The target is a bacterial protein containing an RNA polymerase alpha subunit C-terminal domain, with this sequence: MKQSPKQTLRSCEKGHQYFKSSDCPVCPICESERKPQQGFLSLLSAPARRALENKGILTLEELSKFSIKEILNLHGFGKSSIPKLLSALEKENLAFKKDNE

The starting design is an 88-residue minibinder: QFLFAPKFKNLSPRLLEQIALASWLLHVEDNPGKDVDQSEKGRNLFKESVLDQMLSYMEKNGLVKSKKQRRFFRMIKKYRRKLRKLNQ

Modelled complex:
């Protein structure tokens, strides 16, 4: 059965008010105001996001401690997400760890 | 198009090298047969072709007008020359 859009008004700890149609506890305004260091995970496919999270990579600074080869070797990681990660790192003046070519 | 230079605010030589490396690694994973030359020379020739495509795209789309775009264009050309030197 198709789920009807049901909006509930919520307030977060910072006083942001927003409507949500899901059970997700995350304030979308806080997420959008957060430095890109943590928001980049939302840009990834679910398998790519899970692969990074399972490795404990939650910030771009943590991501920058890994090489491209190391990231590509993660179980379930989609290689098509590498361009998105490169773009996110670039916006913060970061880069992947240098590979041993 | 894969991570084209005009979308970057902060293109650096290190980032450019990583774009080229990522492109080659993805190419190898998508083509596991022996027709892909995985030697150092084959890798550098592939990277060179990526840089050629980036430069051609920038010229064809007029993305060489701003001071920043011209700086990126020169940076890509410099890395391409480095790769050509390594292959000869």
């Amino acid at each position: 059965m198709k789920q009807s859009p049901k909006q509930t008004l919520r307030s977060c700890e910072k006083g942001h008010q927003y409507f949500k149609s899901s059970d997700c506890p995350v304030c979308p305004i806080c997420e959008s105001e957060r430095k890109p260091q943590q928001g980049f995970l939302s840009l990834l496919s679910a398998p790519a996001r899970r692969a990074l999270e399972n490795k404990g990579i939650l910030t771009l600074e943590e991501l920058s401690k890994f090489s491209i080869k190391e990231i590509l070797n993660l179980h379930g990681f989609g290689k098509s997400s590498i361009p998105k990660l490169l773009s996110a790192l670039e916006k913060e003046n970061l880069a992947f760890k240098k590979d041993n070519e | 198009q894969f991570l084209f230079a005009p979308k970057f605010k902060n293109l650096s030589p290190r980032l450019l090298e990583q774009i080229a490396l990522a492109s080659w690694l993805l190419h190898v994973e998508d083509n596991p047969g022996k027709d892909v030359d995985q030697s150092e020379k084959g890798r550098n020739l592939f990277k060179e072709s990526v840089l050629d495509q980036m430069l051609s795209y920038m010229e064809k789309n007029g993305l060489v007008k701003s001071k920043k775009q011209r700086r990126f264009f020169r940076m890509i050309k410099k890395y391409r020359r480095k790769l050509r030197k390594l292959n000869q």

The site spans the target's helical residues I68, K69, L72, K79, I82, P83, L86 and E90, along with loop residues from N93 onward. The binder meets this mix of hydrophobic and polar surface with its N-terminal loop and first helix. All structures and outcomes here come from computation, not experiment. Each candidate is built from, and compared with, the incumbent, the best design so far.

## L15->W + K47->R

Q: Does L15->W + K47->R make this a weaker binder?

A: Yes, weaker in the prediction. Binder L15 rests against target E90, while K47, on the second helix, has no lasting contact. The variant cannot be placed reliably. Tryptophan may be too bulky, though the two substitutions are not separated.

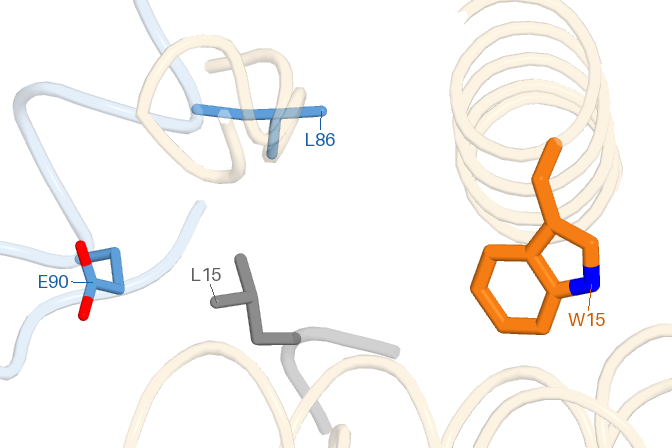
L15->W laid onto the incumbent's pose, with the old side chain gray, the new one orange, and target L86 and E90 blue. The close-ups each come from a single predicted structure, whose polar contacts are dashed; the text counts only contacts that most of the models share.

## E29->Q

Q: If we make E29->Q, do we lose affinity?

A: No, we gain predicted affinity, and this becomes the incumbent. Binder E29 lies against target K79, whereas glutamine only grazes L72, N73 and K79. Nearby, binder L25 gains contact with target I68, and binder L26 with target L72. Removing the negative charge may let the helix settle onto these hydrophobic residues.

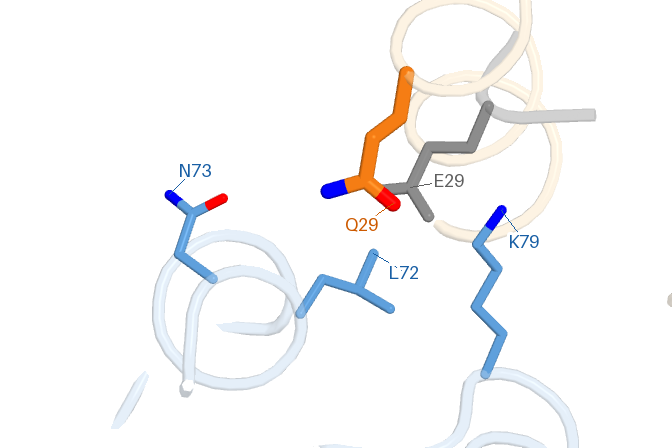
E29->Q beside target L72, N73 and K79.

## R14->G + A22->L

Q: Would R14->G + A22->L be a stronger or a weaker candidate?

A: Far weaker, the prediction suggests, with no dependable pose. Binder R14 forms a salt bridge with target E90, hydrogen-bonds to N93 and leans on A95. Glycine gives up that side chain and tends to loosen helices. Binder A22 sits against target I68, where leucine may not fit. Either substitution could be responsible.

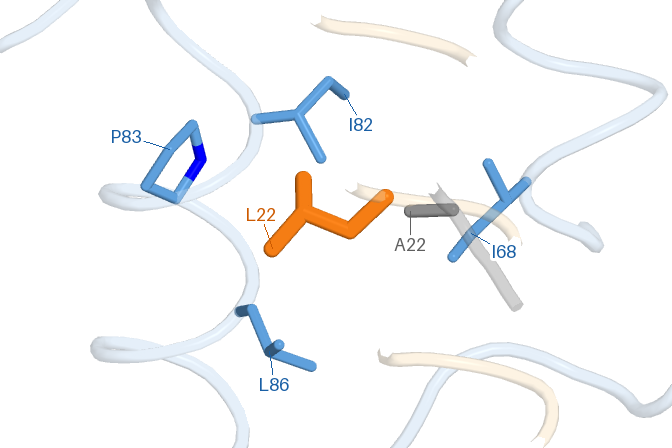
A22->L near target I68, I82, P83 and L86.

## N10->R + Q18->I

Q: Does N10->R + Q18->I weaken binding?

A: Yes, predicted binding is far weaker, and the pose is uncertain. Binder N10 only brushes target E90, but binder Q18 nestles against target I68, L86 and F96 and hydrogen-bonds to the F96 backbone. Isoleucine's side chain cannot make that bond, so it is the likelier culprit.

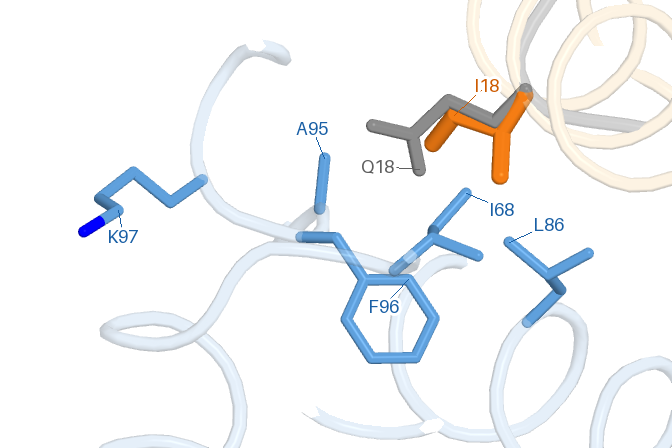
Q18->I laid onto the incumbent's pose, near target I68, L86 and F96.

## Q18->W + Q29->R

Q: If we make Q18->W + Q29->R, do we lose affinity?

A: Yes, predicted affinity falls sharply, and no reliable pose emerges. Tryptophan probably cannot match the fit of binder Q18 or its bond to the backbone of target F96. Binder Q29 has only glancing contacts to lose, and this pairing cannot tell us how arginine would do alone.

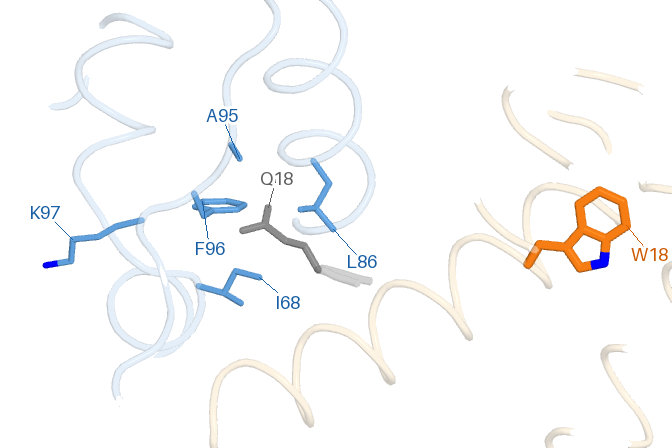
Q18->W laid onto the incumbent's pose, near target I68, L86 and F96.

## L3->M + L26->Y

Q: Would the L3->M + L26->Y variant bind more strongly or more weakly?

A: More weakly, as modelled. Binder L3 just reaches target P83, while binder L26 presses against target L72 and K79. A tyrosine ring may crowd that spot, but with two substitutions and an uncertain pose, the cause stays open.

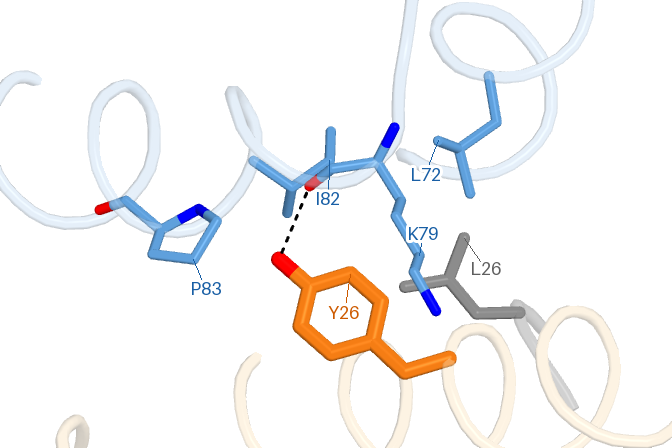
L26->Y beside target L72, K79, I82 and P83.

## L21->E + Q29->K

Q: Does L21->E + Q29->K make this a weaker binder?

A: No, it is predicted to be a far stronger one, and both substitutions carry forward. Binder K29 replaces glutamine's light touches with a hydrogen bond to the backbone of target L72, plausibly because lysine's long arm reaches the carbonyl. Binder L21 lies against target D99, while E21 meets target I68. Binder Q18 also gains contact with target A95. E21 remains near the like-charged D99, normally a penalty, and neither substitution can take sole credit.

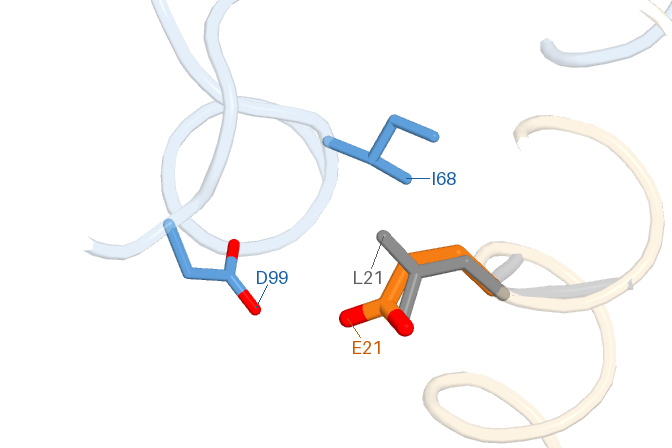
L21->E with target I68 and D99.

## R14->E + A22->E

Q: If we make R14->E + A22->E, do we lose affinity?

A: Yes, computed affinity drops steeply, leaving no trustworthy pose. Binder R14 pairs with target E90 and bonds to N93 and the L94 backbone, so reversing its charge probably brings repulsion. Binder E22 would also put a charge against hydrophobic target I68. Both may contribute.

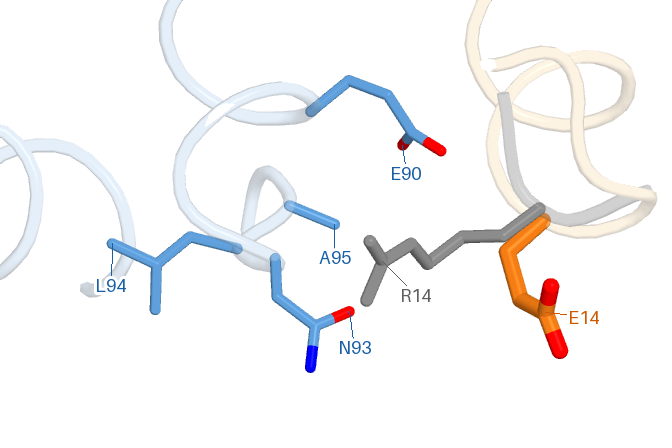
R14->E laid onto the incumbent's pose, near target E90, N93, L94 and A95.

## F8->Y

Q: Would F8->Y be a stronger or a weaker candidate?

A: Far weaker, by prediction. Binder F8 lies on target P83 and L86, whereas tyrosine shifts to L86 and S87. The salt bridge from binder R14 to target E90 disappears too, suggesting that accommodating the hydroxyl disturbs more than the loop.

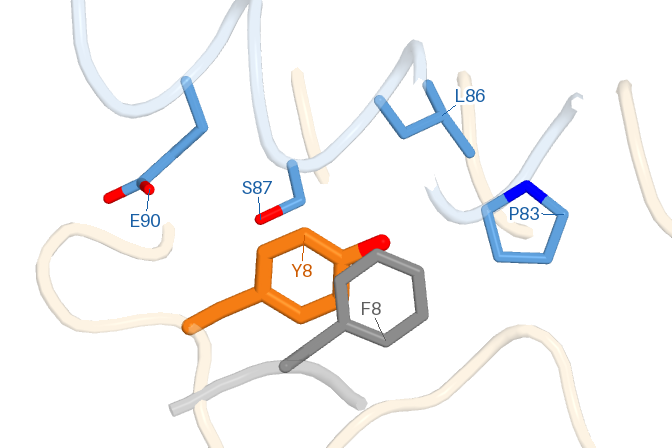
F8->Y near target P83, L86, S87 and E90.

## F2->N + K41->S

Q: Does F2->N + K41->S weaken binding?

A: Yes, modelled binding is much weaker. Binder F2 covers target I82 and P83, which the small, polar asparagine fails to hold. Binder Q18 and E21 also lose their packing against target F96 and I68, respectively. Position 41 has no steady target contact either way, so losing the ring is the likelier cause.

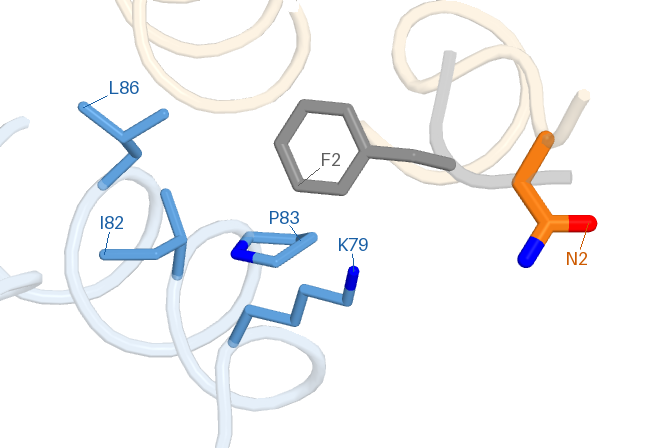
F2->N near target K79, I82, P83 and L86.

## R14->H

Q: If we make R14->H, do we lose affinity?

A: Yes, predicted affinity falls a long way. Histidine keeps none of arginine's contacts with target E90, N93, L94 and A95, probably because it is shorter and mostly uncharged. Binder S12 loses its bond to target E90, and binder Q18 leaves target L86 and A95. New hydrogen bonds from binder N10 and K29 do not compensate.

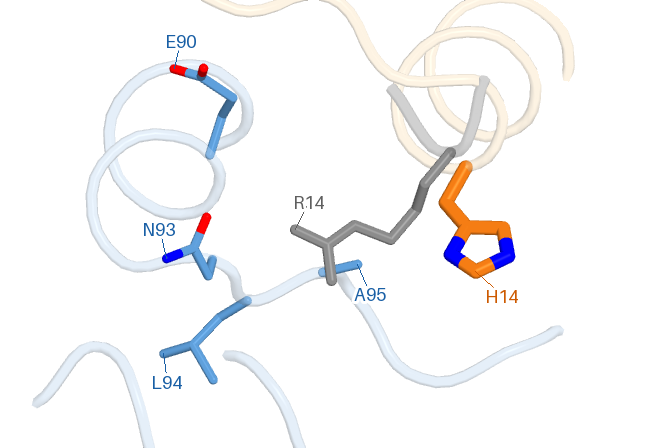
R14->H beside target E90, N93, L94 and A95.

## K7->E

Q: Would the K7->E variant bind more strongly or more weakly?

A: Neither; it is predicted to be about equivalent, so the incumbent stays. Binder K7 has no lasting contact, while glutamate meets target P83, K84 and S87 and bonds to S87 through its own backbone. These added contacts bring no clear benefit.

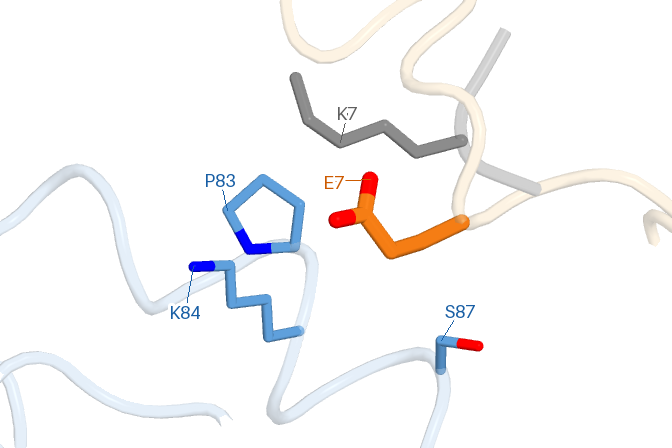
K7->E beside target P83, K84 and S87.

## I19->V

Q: Does I19->V make this a weaker binder?

A: Yes, far weaker in the prediction. Binder I19 only skims target L86, and valine loses that touch. The salt bridge between binder R14 and target E90 also goes. So faint a direct contact hardly explains the drop; isoleucine may help position the helix.

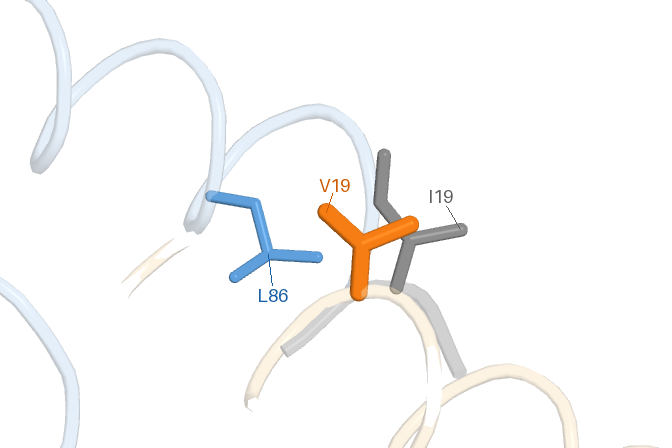
I19->V near target L86.

## L25->Q

Q: If we make L25->Q, do we lose affinity?

A: Yes, expected affinity falls heavily. Binder L25 fits against target I68, K69 and L72. Glutamine keeps I68 and K69 and hydrogen-bonds to D99, but gives up L72, while binder F8 leaves target L86. The polar bond seems a poor trade for hydrophobic coverage.

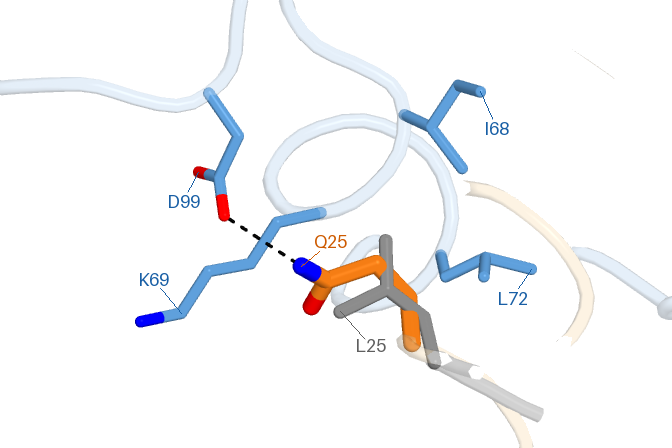
L25->Q among target I68, K69, L72 and D99.

## L26->I

Q: Would L26->I be a stronger or a weaker candidate?

A: Stronger, the prediction suggests, and it becomes the incumbent. Both side chains sit against target L72 and K79, but binder F4 now reaches target I82. The unchanged local contacts do not explain the gain. Isoleucine's different branching may adjust the fit without tyrosine's bulk.

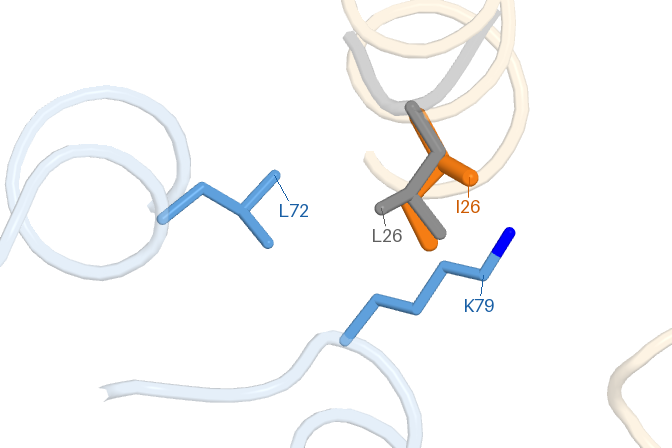
L26->I beside target L72 and K79.

## L15->A

Q: Does L15->A weaken binding?

A: Yes, computed binding is far weaker. Binder L15 lies against target L86 and E90, while alanine scarcely reaches E90. Binder R14 loses its salt bridge, Q18 trades target A95 for I68, and binder E21 slips off I68. Leucine probably fills a space that steadies its neighbours.

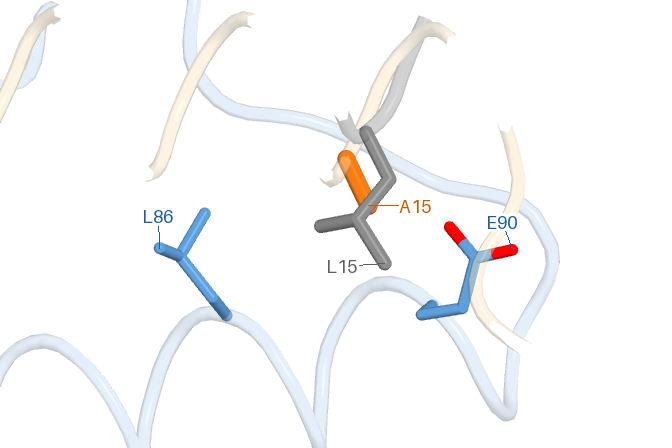
L15->A near target L86 and E90.

## What this target wants

The best design carries L21->E + L26->I + E29->K and is predicted to bind far better than the start, with a confidently modelled interface: QFLFAPKFKNLSPRLLEQIAEASWLIHVKDNPGKDVDQSEKGRNLFKESVLDQMLSYMEKNGLVKSKKQRRFFRMIKKYRRKLRKLNQ

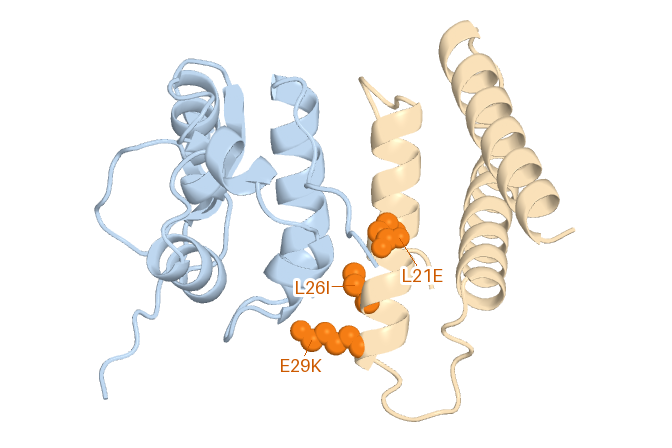
The final complex, with the target pale blue, the binder pale orange, and the substituted side chains E21, I26 and K29 as orange spheres.

The predictions favor a helix that combines hydrophobic packing with polar anchors. At one end, binder R14 supplies a long, positive side chain for target E90 and N93, with binder S12 also bonding to E90. Binder Q18 offers an amide to the backbone of target F96. At the other end, binder K29 bonds to the backbone of target L72, and binder D30 pairs with target K79. K29 and E21 are favored as a pair, their separate effects unknown.

For packing, the predictions favor medium-sized aliphatic side chains on the binder: L15 against target L86, L25 against target I68 and K69, and I26 against target L72 and K79. They also support keeping binder I19 and, less certainly, the small A22. Phenylalanines in the binder's loop suit target I82, P83 and L86, a patch that F4 covers in the final model.

The substitutions to avoid most clearly are histidine at binder position 14, smaller side chains at 15 or 19, and added polarity at 8 or 25. Paired substitutions also caution against replacing F2 or Q18, or putting large rings at 15 or 26. Even one hydroxyl added or one methyl removed can cost a modelled salt bridge elsewhere, so each substitution is best judged across the whole interface.